# Minibinder variants against a Vibrio tail fiber assembly protein

This site on the Vibrio tail fiber assembly protein is a largely helical surface where leucine, isoleucine and alanine lie among charged side chains. A binder has to cover the nonpolar patches while leaving each nearby charge with water or a partner. All structures and changes in binding described here are computational predictions, not observations.

Target sequence: MKTAYFYDCDTFEYIGQRPVHKIDGYDDYLLPQLATFIEVPEFDSETEQAKFDEKSQTWAVEPKFIEVTVYHKQTHKTKDFDDASLITDDYTKDEPVTQWDEWINNAWVTNQSNKYVAEYNITDEIRRQLYSRMCDPLIAEAQIKRLSGNKAEADISEAQALAARAKIQTEHPWPTPPTN

Starting binder: QSEEEELRRVVRLAREAARDPNVQTFEEFKAFMESKGMYHDDEKMEKFFETMLNIRRLRIGGGYWYDDYYQ

Co-folded model of the target and the binder:
């Protein structure tokens, strides 16, 4: 029984090994595709990689240069490092879930108060813009009609403005305040 | 029409007055309208003042009802 050592078809990096049995009736072993019987050298899989050179039939242990994307703990800005050993303490591999995430005790924690205030201000701005666009013209029309003596038409325009207000409030509800 | 144009001017000025915190009483409203070149007898001016009050009541900060804020 021999051990076959497998490598990647594109990078030639060592990816695993398994035993191979003799062919029945033969004193020989069938070498699998993308494999060698040459033993992979010892290496630290966290910091190193083994690559097989098919021409020389040898393994080479090389530093592991894997580009990593990390997130700044204060600003959330991304940065690419050529390998994990270069990452400074200002960065984390963990992606923040929201823009209000703060790095506390080695984890992202959403600042619920800041999120609530931001969402409240967004909702308030949207409502005010919609009131100005959808309600103000109807109120102005209602007052012109009322001054002209057209009370029934004025009441209709006013009712339309109030209906628009109610729709805006329903479609843009206030965010729920955070609980303690 | 000339009458409609006058009423649109009244409503525009009433909207402006509704946003002015210094316009609370009839006399303050009358002074505001006269400062804009709008002169009428008190009977008409009281109708325009009622128009301003309606706009203020129906708007947030200028005649709408305030939203029910959690603040």
């Amino acid at each position: 029984m021999k051990t076959a050592y497998f490598y990647d078809c594109d990078t030639f990096e060592y990816i695993g090994q398994r035993p191979v049995h003799k062919i029945d009736g033969y004193d020989d072993y069938l070498l699998p595709q993308l494999a060698t019987f040459i033993e992979v050298p010892e290496f630290d899989s966290e910091t190193e990689q083994a690559k097989f050179d098919e021409k020389s039939q040898t393994w080479a242990v090389e530093p592991k240069f894997i580009e990593v994307t990390v997130y700044h703990k204060q600003t959330h800005k991304t940065k690419d490092f050529d390998d994990a050993s270069l990452i400074t303490d200002d960065y984390t591999k963990d992606e923040p879930v929201t823009q209000w995430d703060e790095w506390i005790n080695n984890a992202w924690v959403t600042n619920q108060s800041n999120k609530y205030v931001a969402e409240y201000n967004i909702t308030d701005e949207i409502r005010r813009q919609l009131y100005s666009r959808m309600c103000d013209p109807l109120i102005a029309e209602a007052q012109i009609k009322r001054l002209s003596g057209n009370k029934a038409e004025a009441d209709i325009s006013e009712a339309q403005a109030l209906a628009a207000r109610a729709k805006i409030q329903t479609e843009h509800p206030w965010p729920t305040p955070p609980t303690n | 029409q000339s009458e409609e144009e006058e009423l649109r001017r009244v409503v525009r000025l009433a909207r402006e007055a509704a946003r002015d915190p210094n316009v609370q009483t009839f006399e303050e409203f009358k002074a505001f309208m006269e400062s804009k070149g709008m002169y009428h007898d008190d009977e008409k001016m009281e109708k325009f003042f009622e128009t301003m009050l309606n706009i203020r009541r129906l708007r947030i900060g200028g005649g709408y009802w305030y939203d029910d804020y959690y603040q």

The binder has 71 residues, and every residue numbered higher belongs to the target. Binder helix 1 meets the stretch from D136 to S148, helix 3 reaches I139, Q143, L147, E158 and L162, and the tail loop lies by R127, Y131 and W174. Each mutant is made from and compared with the baseline, the best design so far.

## K to E at position 47, W to Y at position 65

With E47 and Y65, the mutant is more likely to bind, by the model, and becomes the baseline. In helix 3, E47 rests against L147, which lysine only grazes. Neither aromatic residue at loop position 65 holds the target, and binder D68 and Y69 lose contacts. The closer fit at L147 may help, but the two mutations are not separated.

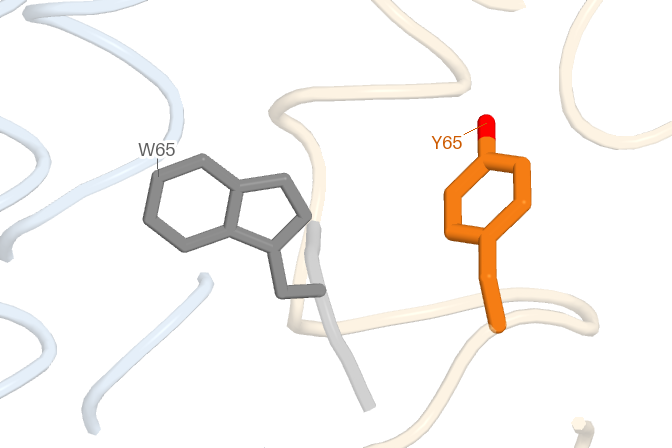
W to Y at position 65, old side chain gray and new orange; target residues, blue in close-ups, are too distant to appear here. The close-ups each come from a single predicted structure, whose polar contacts are dashed; a bond that most other predictions lack is treated as absent in the text.

## E to I at position 47

Isoleucine here is inferior by the score, so E47 stays. Although more hydrophobic, I47 only skims L147. Its branched shape may reach that leucine less easily than glutamate's flexible stem.

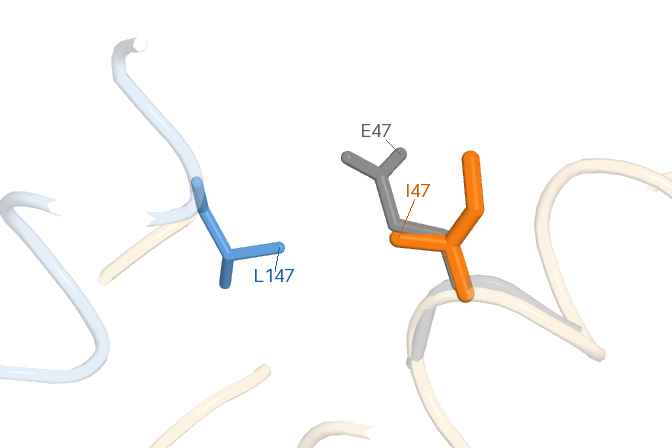
E to I at position 47, beside target L147.

## D to E at position 67

Lengthening this loop acid leaves the score about level, and D67 is kept. Aspartate forms a salt bridge with R127 and touches W174, whereas glutamate lies against Y131 and hydrogen-bonds to it. Both sit near the like charge of D124. Binder R57 also gains a salt bridge with E158, so gains and losses may cancel.

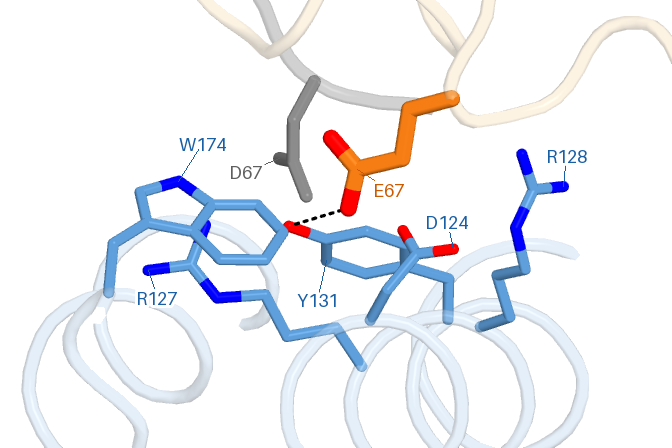
D to E at position 67, among target D124, R127, R128, Y131 and W174.

## E to I at position 47, I to V at position 60

Combining I47 with V60 makes binding less likely, by the model, and neither is kept. The contact with L147 loosens again, and loop position 60 loses its faint touch on R165. I47 is unfavorable alone, so valine need not be at fault.

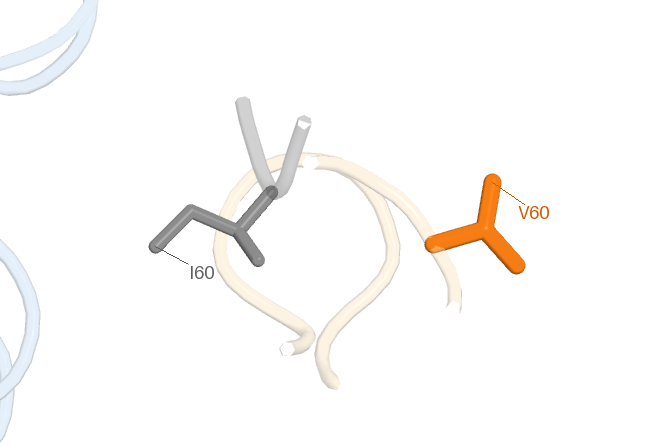
I to V at position 60, with no target residue near enough to draw.

## I to M at position 55, D to F at position 67

The M55 and F67 mutant is inferior by the score, and the baseline stands. In helix 3, methionine keeps isoleucine's contacts with I139 and Q143, but F67 gives up R127 and W174. The binder moves, parting its F48 from L147 and its L58 from I139, though its Q71 gains a backbone hydrogen bond with R127. Losing the acid is a plausible cause.

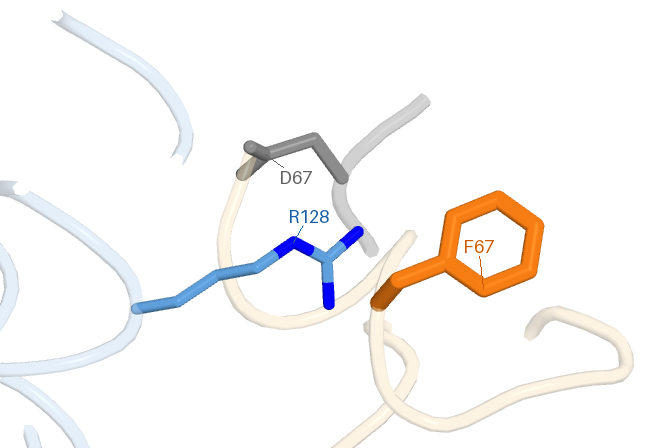
D to F at position 67, near target R128.

## F to Y at position 48, T to S at position 51

With Y48 and S51 in helix 3, binding is about as likely as before, by the model, and neither is adopted. Either ring covers L147, while serine replaces threonine's packing against Q143 with a hydrogen bond. These conservative exchanges appear tolerated together.

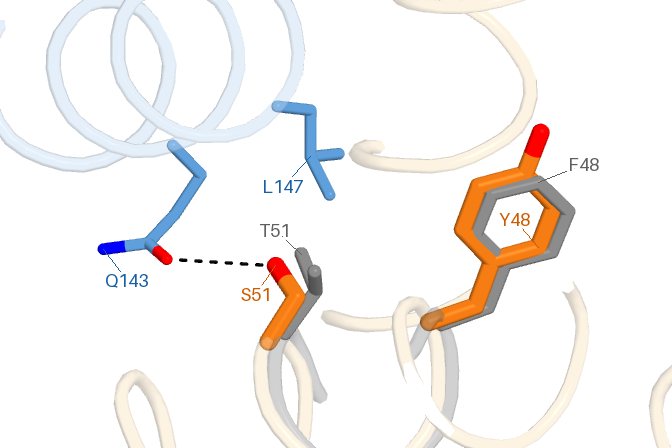
F to Y at position 48 and T to S at position 51, with target Q143 and L147.

## I to L at position 55, D to L at position 67

Leucine at both positions gives an inferior score and is dropped. L55 keeps Q143 but loses I139, L67 lets go of R127 and W174, and the binder settles differently. Again a nonpolar residue cannot replace the acid's interactions, although position 55 may share the blame.

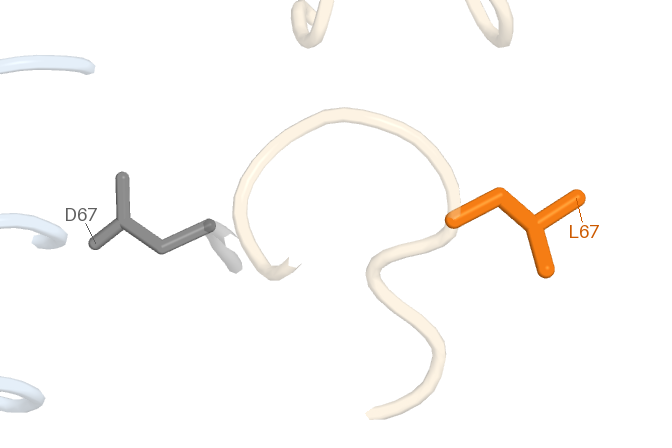
D to L at position 67, with no target residue within drawing range.

## R to M at position 15

Methionine at this helix 1 position is superior by the score and joins the baseline. Arginine forms a salt bridge with D136, while M15 lies across D136, I139 and A140. Binder R8 also gains a salt bridge with E141. Covering this partly nonpolar patch seems worth more than the original charge pair.

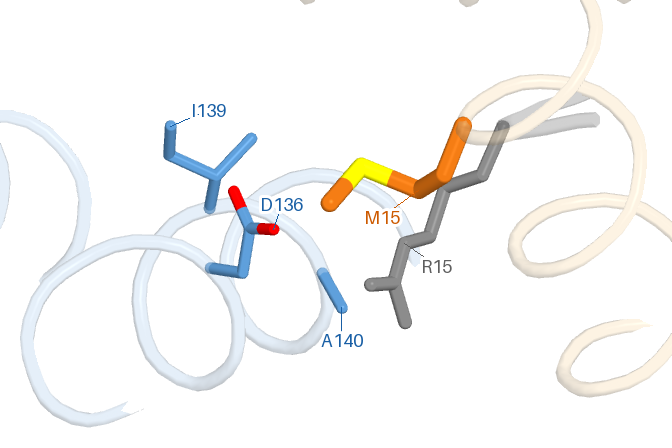
R to M at position 15, with target D136, I139 and A140.

## M to F at position 15, D to N at position 68

F15 with N68 scores much like the baseline, which is retained. Phenylalanine covers the same patch as methionine. In the binder's loop, N68 makes a backbone hydrogen bond with Y120 where D68 is unengaged, and Y64 meets R165. Loss of the bridge between R8 and E141 may offset these additions.

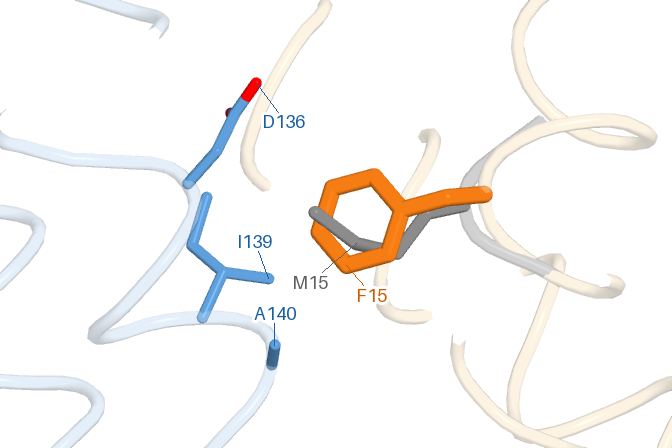
M to F at position 15, with target D136, I139 and A140.

## D to M at position 68, Y to M at position 69

Two methionines in the tail make little difference to the score and are not carried forward. Neither engages the target, but D68 is already free and Y69 only brushes R128, so there is apparently little to lose. The bridge between R8 and E141 also disappears, without evident cost.

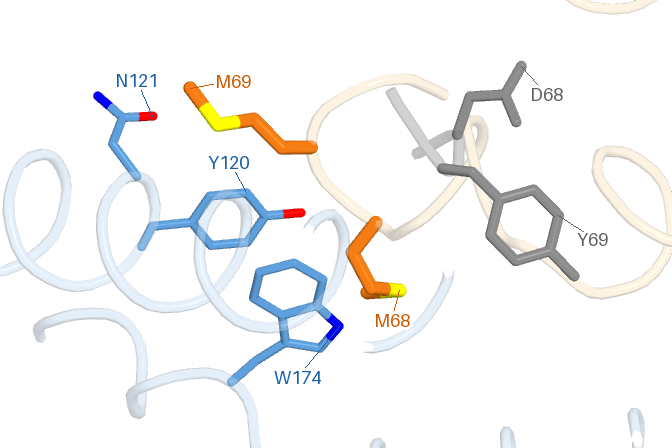
D to M at position 68 and Y to M at position 69, with target Y120, N121 and W174.

## R to V at position 8, I to G at position 60

Together, V8 and G60 make the design more likely to bind, by the model, and both enter the baseline. Their own contacts do not explain this. In helix 1, position 8 loses the E141 bridge and most of its contact with I144, while position 60 loses a backbone hydrogen bond with R165.

The binder repositions, however, and its Y65 now lies against D136 and hydrogen-bonds to it, although its R19 approaches the like charge of R128. Glycine's flexibility may let the loop settle, but neither mutation is tested alone.

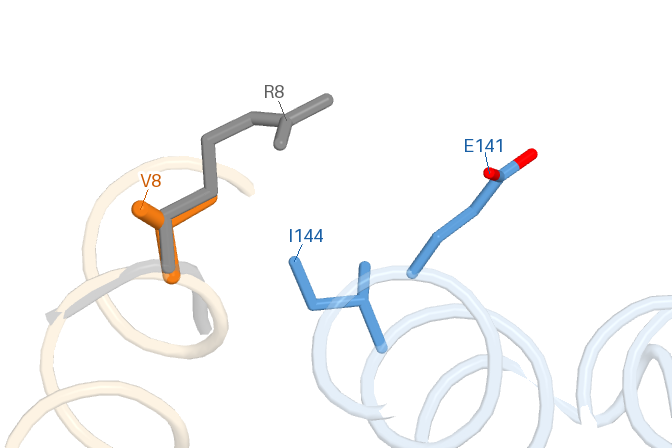
R to V at position 8, with target E141 and I144.

## V to W at position 11

Tryptophan here is far inferior by the score, so V11 remains. Valine nestles against A140, Q143 and I144 from helix 1, whereas the mutant cannot be placed reliably on the target. The large indole probably does not fit between the helices.

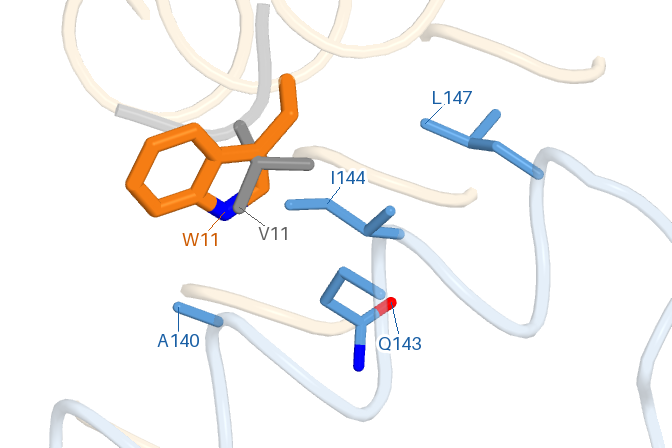
V to W at position 11, with target A140, Q143, I144 and L147.

## N to Y at position 54

The Y54 mutant is less likely to bind, by the model, and is set aside. From helix 3, asparagine lightly touches Q143 and R146, while tyrosine presses against Q143 and E158 and hydrogen-bonds to the latter. Meanwhile binder R57 loses its salt bridge with E158, and Y66 loses its hold on D136. The new contacts seem to displace more useful ones.

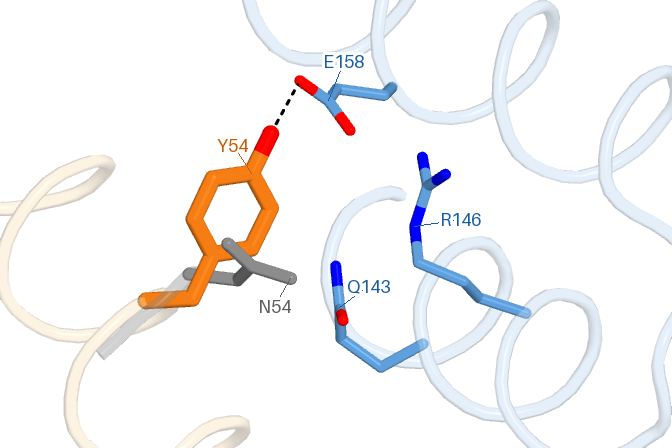
N to Y at position 54, with target Q143, R146 and E158.

## L to D at position 58, D to Q at position 68

D58 with Q68 is inferior by the score, leaving the baseline unchanged. In helix 3, leucine contacts I139, E158 and L162 and makes a backbone hydrogen bond with R165; aspartate does none of this. Q68 loses the salt bridge that D68 now forms with R128. The binder shifts, and its Y65 and Y66 lose contacts while Y69 gains a hydrogen bond to D136. An acid probably suits nonpolar neighbors and E158 poorly, though either mutation could contribute.

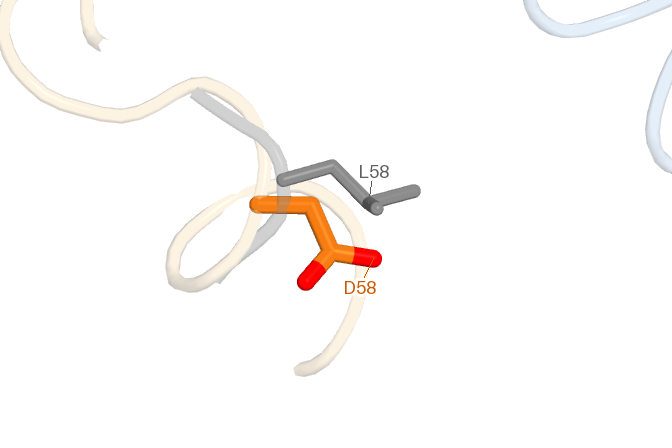
L to D at position 58, with no target residue close enough to show.

## L to R at position 58, D to W at position 67

With R58 and W67, binding is far less likely, by the model, and both are discarded. No dependable arrangement emerges, so the new contacts are unknown. The pair removes the leucine beside I139 and L162 and the aspartate that engages R127, Y131 and W174, plausibly undoing two anchors at once.

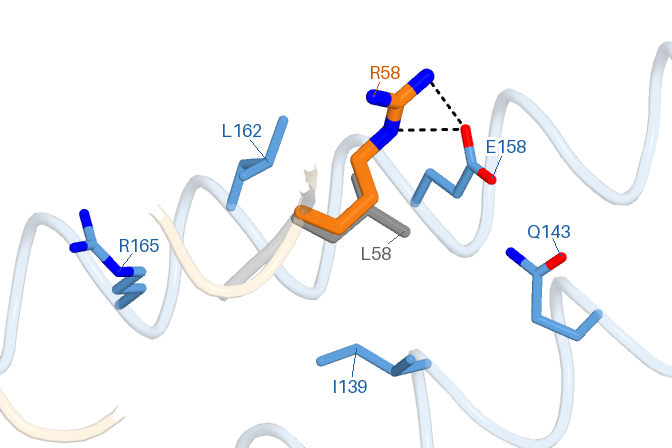
L to R at position 58, with target I139, Q143, E158, L162 and R165.

## The resulting design

The best design carries R to V at position 8, R to M at position 15, K to E at position 47, I to G at position 60 and W to Y at position 65. It is far superior to the start by the score, and its interface is predicted with confidence.

Final sequence: QSEEEELVRVVRLAMEAARDPNVQTFEEFKAFMESKGMYHDDEKMEEFFETMLNIRRLRGGGGYYYDDYYQ

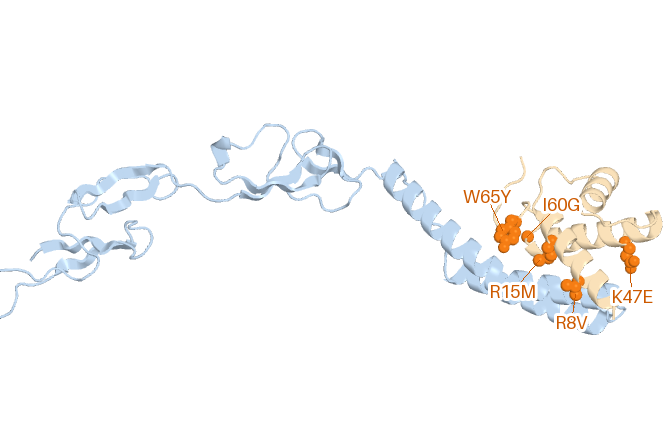
The final complex, target pale blue and binder pale orange, with side chains that differ from the start as orange spheres.

## What this target wants

The predictions favor a nonpolar center: a small side chain at binder position 11, methionine or perhaps phenylalanine at 15, and I55 and L58 against target I139. Binder L7, E47 and F48 surround target L147. Around this center, binder R57, R59, D67 and D68 pair with target E158, D136, R127 and R128, respectively, while Y65 and Y66 bring rings and hydrogen bonds to the surface around Y131 and D136. Either acid serves at position 67.

Single mutations argue against tryptophan at 11, isoleucine at 47 and tyrosine at 54. Double mutants suggest, less directly, avoiding a charge at 58 or a hydrophobic side chain at 67.